# Side-chain changes in a minibinder against an actinomycete carrier domain

The target is a carrier domain-containing protein from Actinomycetes, and the sequence used here may represent just one of its domains.

Target sequence: MTRSPEISQAIFEDVKAVVVVTLDIEDQADDLGPETGLYGNLPELDSLTVVKLIVALQKRFGIEIEIVGDTFDTLGRLAAFVESKVR

The starting design is a helical minibinder of 86 residues.

Starting sequence: SPRLRRRAEVRKRFKKELRDGVEDMKREGDSEETVRLAQEFADFIEDIIDSDGFNDFIDSAGTEEELDAKWKDLEYYMAFEFLRQR

Predicted starting complex, target first:
């Protein structure tokens, strides 16, 4: 049983909000969850918008994003990466 | 030749899509920092598009759908490589 589900959920919701605003997909927001694929699933996510998204995430959380592994496979993976950097 | 014409048309289309994307960011009021970085990335990708080695990439796909899918994967990878170097 995890010790801090509210912290993880809060970071997830913040990351989701950045993604939604950056890609201008607020009409899809209620359909997005941790399993939502990013690359290959969201047509709004392309090379330029991933640049924009990374800049937005670094500003929102005060972090440097390293491009590793499966970070951008799903919204949940991206949120987990951000959580690991803010701690 | 048809192969030479295809290569030219693909390069033209890929460059146009990239340039249009940067212009959209400007029109949408994205920050100067974001637009500057996007323009640097676009310039980096245009150099790759214009290289002789890009001919082999274009020729590797038999249909435009296959080519577009391969290009989206490569362009996405190159965005991460561009950002990693910074």
């Amino acid at each position: 049983m995890t010790r801090s589900p509210e912290i993880s959920q809060a970071i997830f919701e913040d990351v989701k909000a950045v993604v939604v605003v950056t890609l201008d997909i607020e009409d899809q927001a209620d359909d997005l969850g941790p399993e939502t694929g990013l690359y290959g699933n969201l047509p709004e996510l392309d090379s330029l918008t991933v640049v924009k998204l990374i800049v937005a995430l670094q500003k929102r959380f005060g972090i440097e994003i390293e491009i590793v592994g499966d970070t951008f496979d799903t919204l949940g993976r991206l949120a987990a990466f951000v959580e690991s950097k803010v701690r | 030749s048809p192969r030479l014409r295809r290569r030219a048309e693909v390069r033209k289309r890929f460059k146009k899509e990239l340039r249009d994307g940067v212009e959209d960011m400007k029109r949408e009021g994205d920050s100067e920092e974001t637009v500057r970085l996007a323009q640097e990335f676009a310039d980096f990708i245009e150099d790759i598009i214009d290289s002789d080695g890009f001919n082999d990439f274009i020729d590797s796909a038999g249909t435009e759908e296959e080519l577009d899918a391969k290009w989206k994967d490569l362009e996405y990878y190159m965005a991460f490589e561009f950002l990693r170097q910074r």

The binder's fourth helix supplies much of the interface. Its Tyr76 lies against target Tyr39, Leu45 and Val50, Phe80 against target Val50, Ile67 and Phe72, and Leu83 against target Val51 and Ile54. Binder Asp73 and Glu75 hydrogen-bond to target Tyr39 and Ser47, respectively.

Alongside, binder Met25, Thr34, Leu37 and Phe41 cover the target helix from Ser47 to Lys52, while Asp30 and Glu33 form salt bridges with target Lys52 and Lys59. All structures here are modeled, so every effect on binding is a prediction rather than a measurement. Each trial alters the best design so far, called the template, and is compared with it.

## Gly21 to Leu, Lys72 to Arg and Phe80 to Met

Binder Gly21 and Lys72 only graze target Leu48 and Tyr39, whereas Phe80 meets three nonpolar side chains. The predicted effect of changing all three is strongly detrimental. No reliable bound arrangement emerges, so contacts cannot show which change is responsible.

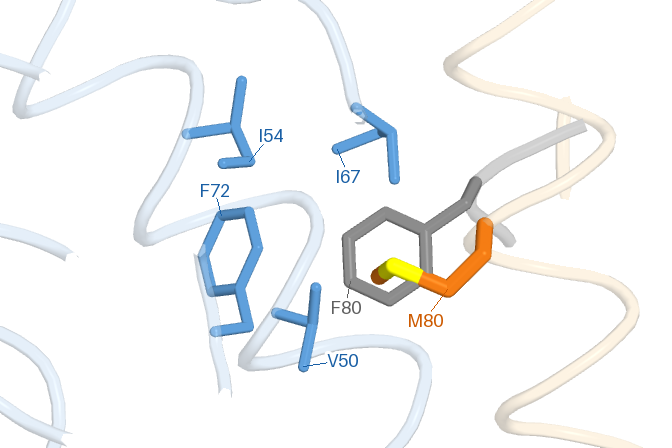
Phe80 to Met near target Val50, Ile54, Ile67 and Phe72, with the old side chain gray, the new one orange and target residues blue. The close-ups each come from a single predicted structure, whose polar contacts are dashed; the text follows the consensus of the predictions, so the two can differ.

## Phe80 to Ile

This change alone replaces the ring resting on target Val50, Ile67 and Phe72. In the model, it renders the binder much stickier toward the target, and the variant becomes the template. Ile80 keeps only target Ile67, but binder Leu83 gains target Val50 and Ile67, and binder Tyr77 reaches target Tyr39. A smaller side chain may let the surrounding helix settle more closely.

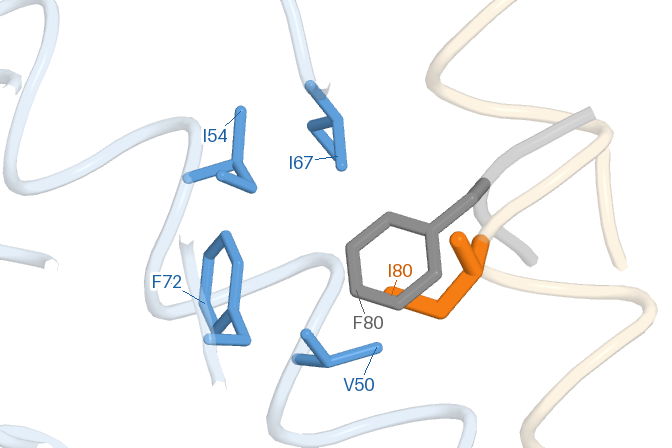
Phe80 to Ile beside target Val50, Ile54, Ile67 and Phe72.

## Ser31 to Tyr, Glu75 to Leu and Tyr76 to Arg

Binder Ser31 brushes target Val55 and Lys59, Glu75 hydrogen-bonds to target Ser47, and Tyr76 lies against target Tyr39, Asp46 and Val50. The variant is predicted to be sharply affinity-reducing. It cannot be placed with confidence, perhaps because a hydrogen-bonding group and an aromatic ring disappear together.

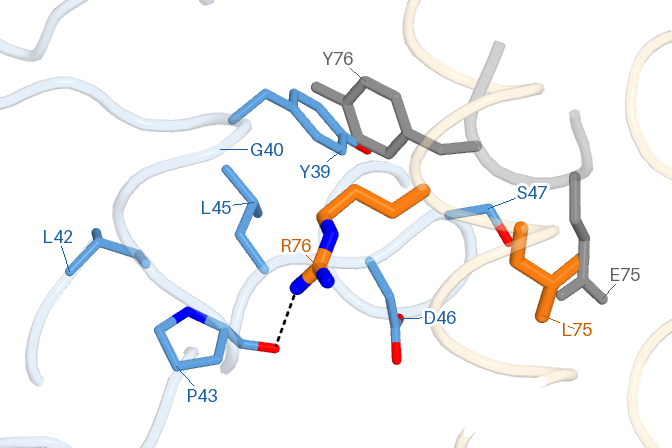
Tyr76 to Arg and Glu75 to Leu near target Tyr39, Asp46 and Ser47.

## Tyr77 to Glu

Binder Tyr77 leans on target Tyr39. When glutamate replaces it, binding is expected to weaken greatly. Glu77 finds no lasting partner, and binder Asp73 loses its hydrogen bond to target Tyr39. Contacts gained elsewhere apparently cannot make up for exchanging a broad ring for a charged group.

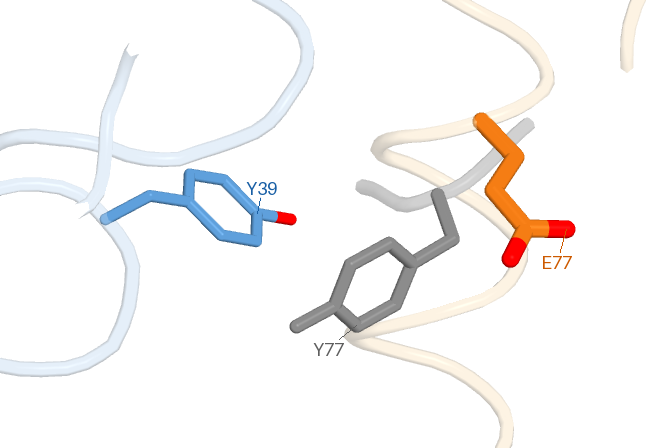
Tyr77 to Glu beside target Tyr39.

## Ala38 to Val

Ala38, in the binder's second helix, just reaches target Leu48 and Val51. Valine makes predicted binding weaker. It rests against target Leu48, but binder Asp30 and Glu33 lose their packing against target Lys52 and Val55. The added bulk may displace its neighbors.

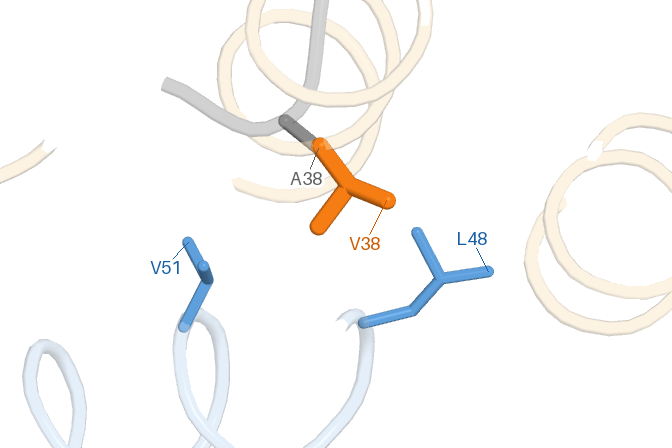
Ala38 to Val beside target Leu48 and Val51.

## Leu83 to Tyr

Binder Leu83 sits among target Val50, Val51, Ile54 and Ile67. Following the change to tyrosine, the modeled complex shows severely impaired binding. The ring keeps the first three partners but loses Ile67, and binder Met25 leaves target Leu48. In this template, the larger residue seems to disturb the wider fit.

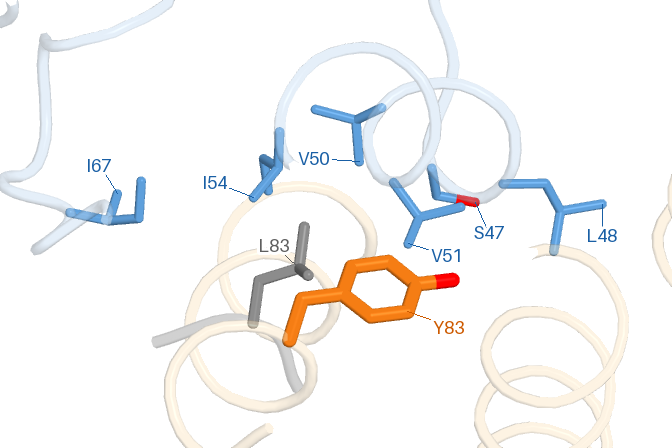
Leu83 to Tyr among target Val50, Val51, Ile54 and Ile67.

## Ile45 to Leu, Ala79 to Leu and Leu83 to Tyr

Binder Ile45 has no persistent target contact, Ala79 rests on target Ser47, and Leu83 has the same four nonpolar partners. The computed effect on binding is favorable, and all three changes enter the template.

Leu79 now covers target Val50 and Ile67, Tyr83 meets target Ile54 and Ile67, and binder Leu45 grazes target Ser47. Binder Tyr76 also gains target Phe72. Since Tyr83 alone is unfavorable, its companions matter. Leu79 may fill space that the tyrosine leaves open, though no variant separates its contribution from that of Leu45.

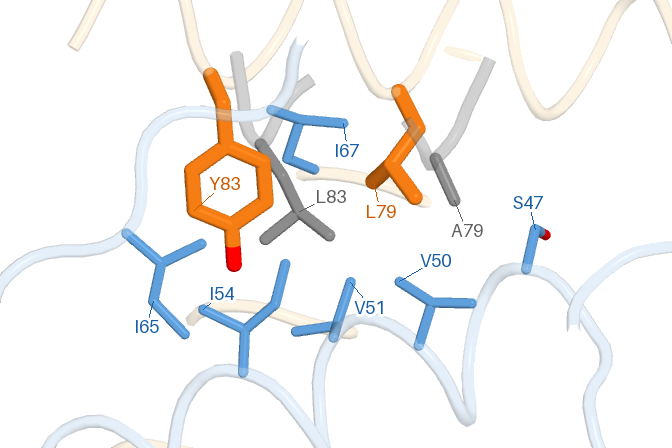
Leu83 to Tyr and Ala79 to Leu near target Ser47, Val50, Ile54 and Ile67.

## Glu33 to Lys, Thr34 to Val and Lys72 to Phe

In this template, Glu33 skims target Val55 and Thr34 touches target Lys52. Binder Lys72 lies on target Tyr39 and Gly40, with a backbone hydrogen bond to the former. The changes leave the modeled binder about as sticky as before, and none is kept. Val34 adds target Val55, and the new phenylalanine adds target Asp46. The hydrogen bond survives, probably because it needs only the binder's backbone.

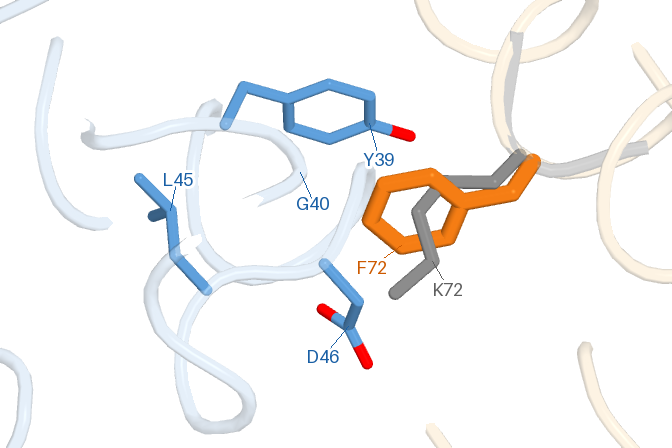
Lys72 to Phe near target Tyr39, Gly40, Leu45 and Asp46.

## Glu75 to Gln

Binder Glu75 touches and hydrogen-bonds to target Ser47. The glutamine variant is predicted to be roughly affinity-neutral and is not adopted. The amide preserves both interactions, suggesting that the serine has no need of a charged partner.

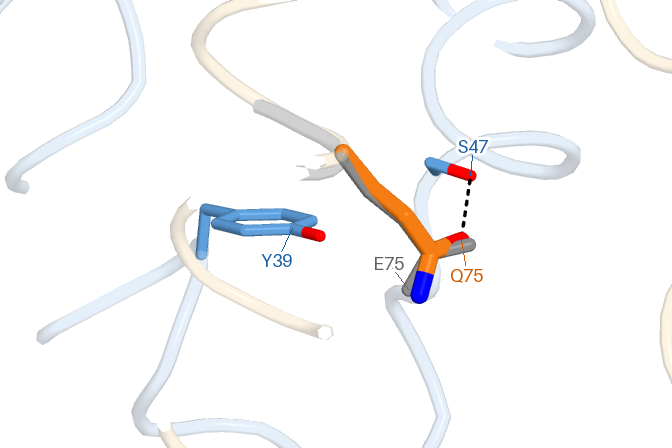
Glu75 to Gln beside target Tyr39 and Ser47.

## Ile80 to Val

Binder Ile80 rests against target Ile67. When it is shortened to valine, binding is expected to persist essentially unchanged, and the template keeps isoleucine. Valine reaches the same partner, so a compact, branched hydrophobic group appears sufficient.

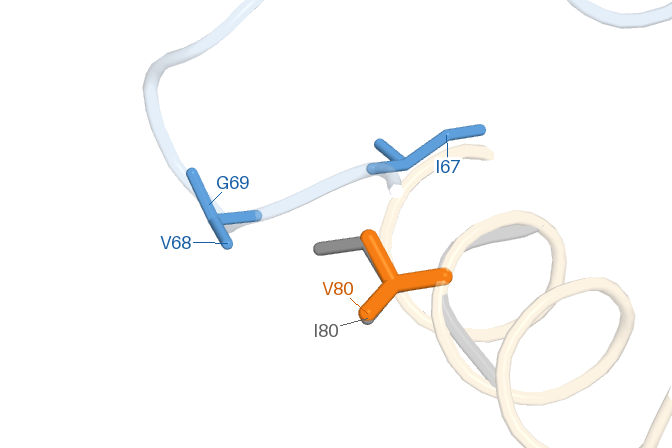
Ile80 to Val beside target Ile67, Val68 and Gly69.

## Phe41 to Ile, Ala42 to Leu and Tyr76 to Ile

Binder Phe41 covers target Ser47 and Val51, and Ala42 grazes target Leu48. Tyr76 contacts target Tyr39 and Phe72 and hydrogen-bonds to the latter's backbone. The predicted effect of the changes is highly detrimental. Ile41 scarcely reaches target Val51, Leu42 has no stable partner, and Ile76 retains only target Tyr39. The isoleucines probably lack the reach of the rings, and neither side chain can hydrogen-bond.

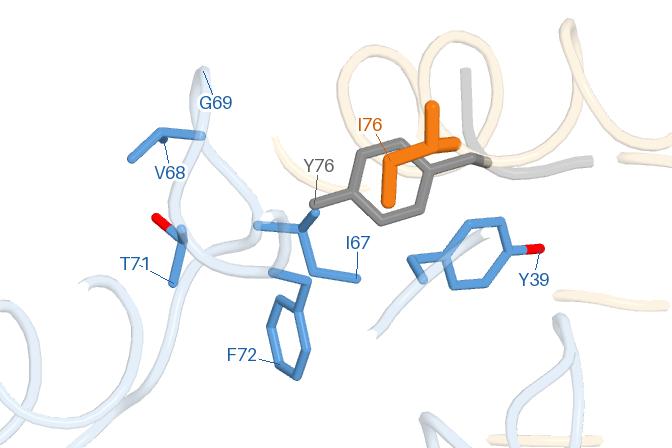
Tyr76 to Ile near target Tyr39, Ile67 and Phe72.

## Lys15 to Arg, Thr34 to Lys and Tyr83 to Arg

Binder Lys15 makes no regular contact, Thr34 meets target Lys52, and Tyr83 lies on target Ile54 and Ile67. The changes are predicted to render the binder far less sticky. No dependable complex is obtained. Positive charge beside a target lysine or on a nonpolar patch is a plausible cause.

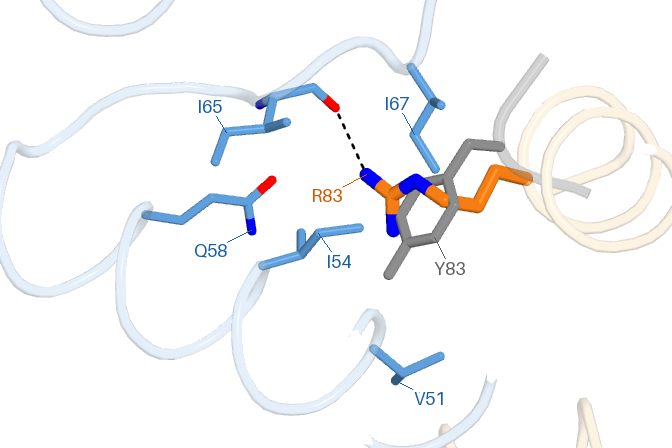
Tyr83 to Arg near target Val51, Ile54 and Ile67.

## Met25 to Tyr, Ser31 to Leu and Tyr76 to Gln

Binder Met25 touches target Leu48, Ser31 has no steady partner, and Tyr76 spans target Tyr39 and Phe72. This variant is computed to be strongly affinity-reducing. Tyr25 hydrogen-bonds to the backbone of target Leu48 and Thr49, and Leu31 reaches target Lys59. However, Gln76 loses target Phe72, and binder Leu18 and Val22 leave target Leu48, losses that likely outweigh the gains.

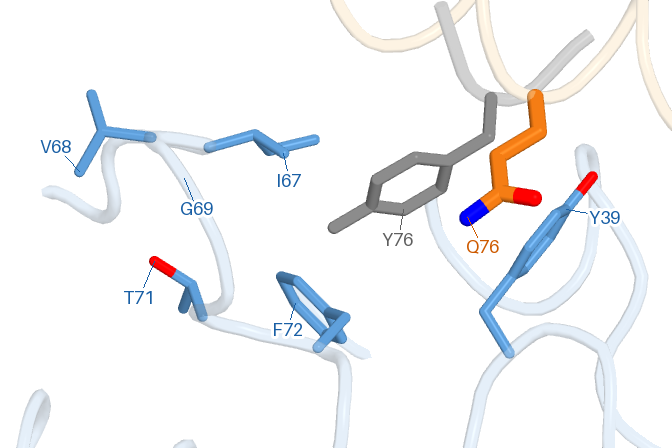
Tyr76 to Gln near target Tyr39, Ile67 and Phe72.

## Glu33 to Ile, Glu75 to Pro and Ile80 to Glu

Binder Glu33 brushes target Val55, Glu75 hydrogen-bonds to target Ser47, and Ile80 contacts target Ile67. With these changes applied, predicted binding weakens greatly. Each position keeps its neighbor, but the hydrogen bond is gone. Proline may also distort the fourth helix, while Glu80 presses a charge against a hydrocarbon surface.

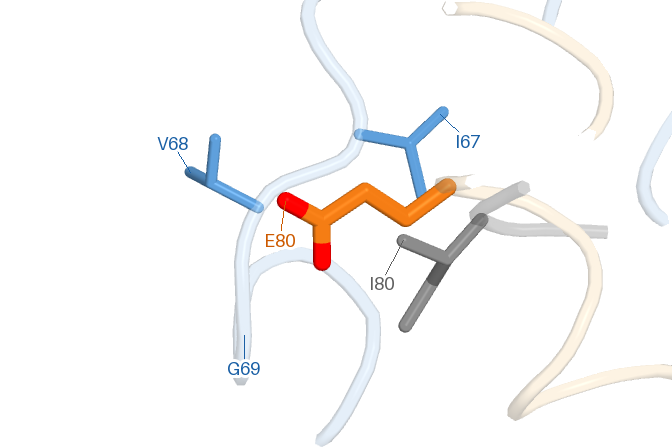
Ile80 to Glu beside target Ile67, Val68 and Gly69.

## Asp30 to Glu, Phe41 to Ser and Tyr83 to Leu

Binder Asp30 pairs with target Lys52, Phe41 covers target Ser47 and Val51, and Tyr83 meets target Ile54 and Ile67. The changes make modeled binding much weaker. Glu30 preserves the salt bridge, but Ser41 and Leu83 make only glancing contacts, pointing to lost packing as the likely cost.

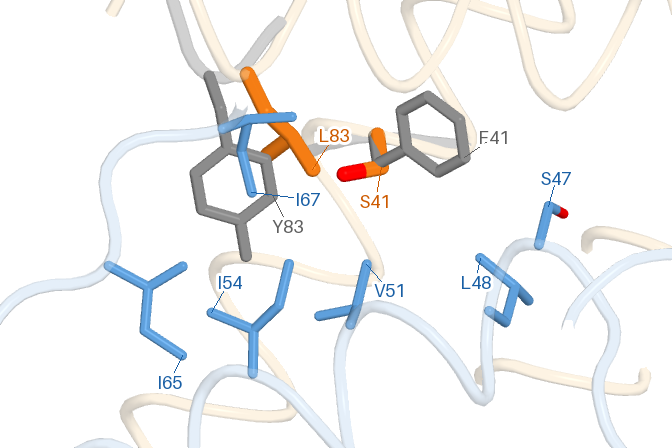
Tyr83 to Leu and Phe41 to Ser near target Ser47, Val51, Ile54 and Ile67.

## Met25 to Glu, Thr34 to Trp and Ala38 to Ile

Binder Met25 rests on target Leu48 and Thr34 on target Lys52, while Ala38 skims target Leu48 and Val51. Following the changes, the complex shows impaired predicted binding. Trp34 and Ile38 add packing, and binder Glu25 and Glu28 form salt bridges with target Lys52 as Asp30 loses its own. Binder positions 22 and 25 no longer cover target Leu48, which may contribute to the decline.

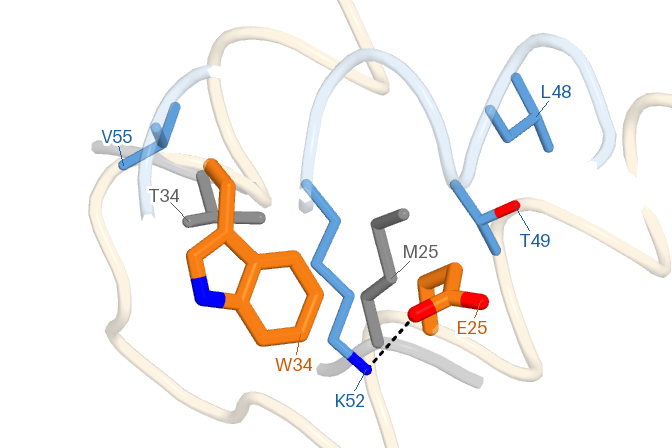
Thr34 to Trp and Met25 to Glu near target Leu48, Thr49, Lys52 and Val55.

## Asp73 to Glu

Binder Asp73 has no lasting target contact in this template. The computed effect of lengthening it is about neutral, and aspartate stays. Glu73 likewise finds no partner, consistent with a position that contributes little here.

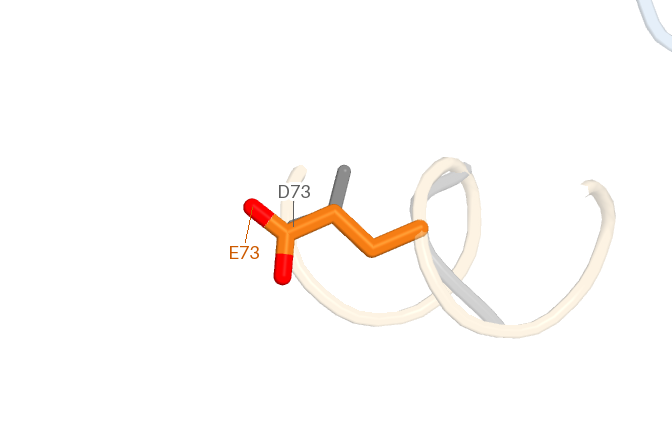
Asp73 to Glu, with no target residue near enough to draw.

## Gly21 to Pro, Thr34 to Trp and Leu45 to His

Binder Gly21 and Leu45 lightly touch target Leu48 and Ser47, respectively, and Thr34 lies against target Lys52. The changes render the binder far less sticky in the prediction. Its placement is uncertain, so contacts offer no explanation, although proline within the first helix could disrupt the fold.

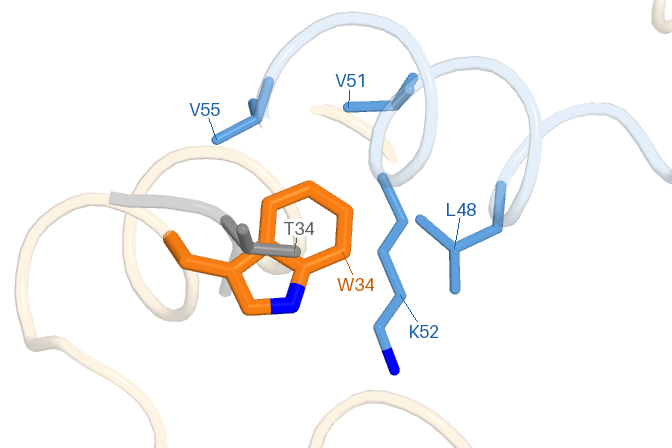
Thr34 to Trp near target Leu48, Val51, Lys52 and Val55.

## Ala42 to Val, Met78 to Ala and Tyr83 to Leu

Binder Ala42 grazes target Leu48, Met78 has no regular target partner, and Tyr83 contacts target Ile54 and Ile67. The variant is predicted to be affinity-reducing. Val42 settles against target Leu48 while binder Leu18 and Val22 lose it, Ala78 remains out of contact, and Leu83 holds only target Ile67. Crowding at position 42 or reduced coverage at 83 could be responsible.

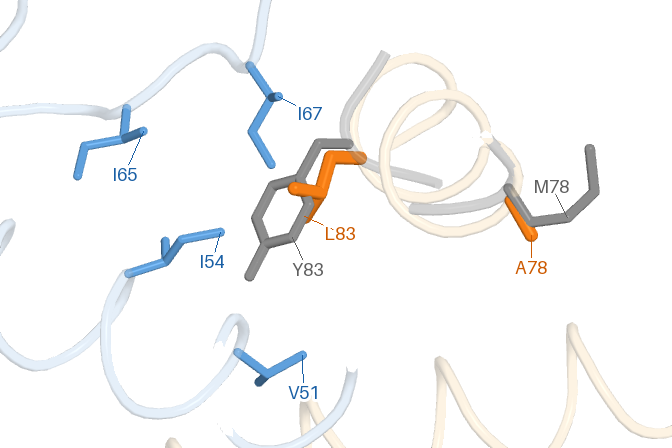
Tyr83 to Leu and Met78 to Ala, with target Val51, Ile54, Ile65 and Ile67.

## The resulting design and what the target favors

The best design of the series carries Ile45 to Leu, Ala79 to Leu, Phe80 to Ile and Leu83 to Tyr. Its predicted binding is far better than that of the starting design, and its interface is modeled with confidence.

Final sequence: SPRLRRRAEVRKRFKKELRDGVEDMKREGDSEETVRLAQEFADFLEDIIDSDGFNDFIDSAGTEEELDAKWKDLEYYMLIEFYRQR

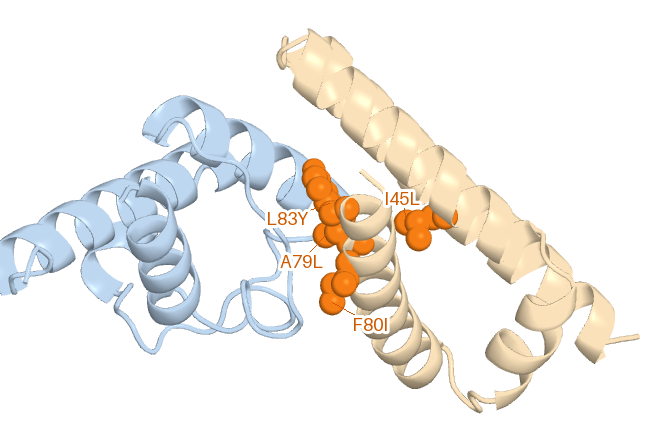
The final complex, with the target pale blue, the binder pale orange and side chains that differ from the start as orange spheres.

The predictions favor a fourth helix that fits nonpolar side chains against target Val50, Ile54 and Ile67. Binder position 80 suits a compact isoleucine or valine, while Tyr83 is favored in the company of Leu79 and Leu45 but not alone. Binder Tyr76 offers target Tyr39 and Phe72 a ring and the latter a hydrogen bond. Every variant replacing it fares much worse, though each carries other changes too. At position 75, glutamate or glutamine serves target Ser47.

Elsewhere, the favored design surrounds target Leu48 with nonpolar Leu18, Val22 and Met25, lays aromatic Phe41 over target Ser47 and Val51, and pairs acidic Asp30 with target Lys52. The predictions argue against enlarging binder Ala38 or replacing Tyr77 with glutamate. Less directly, the combined changes caution against proline in the helices, charge at positions 80 and 83, and loss of the rings at 41 and 76.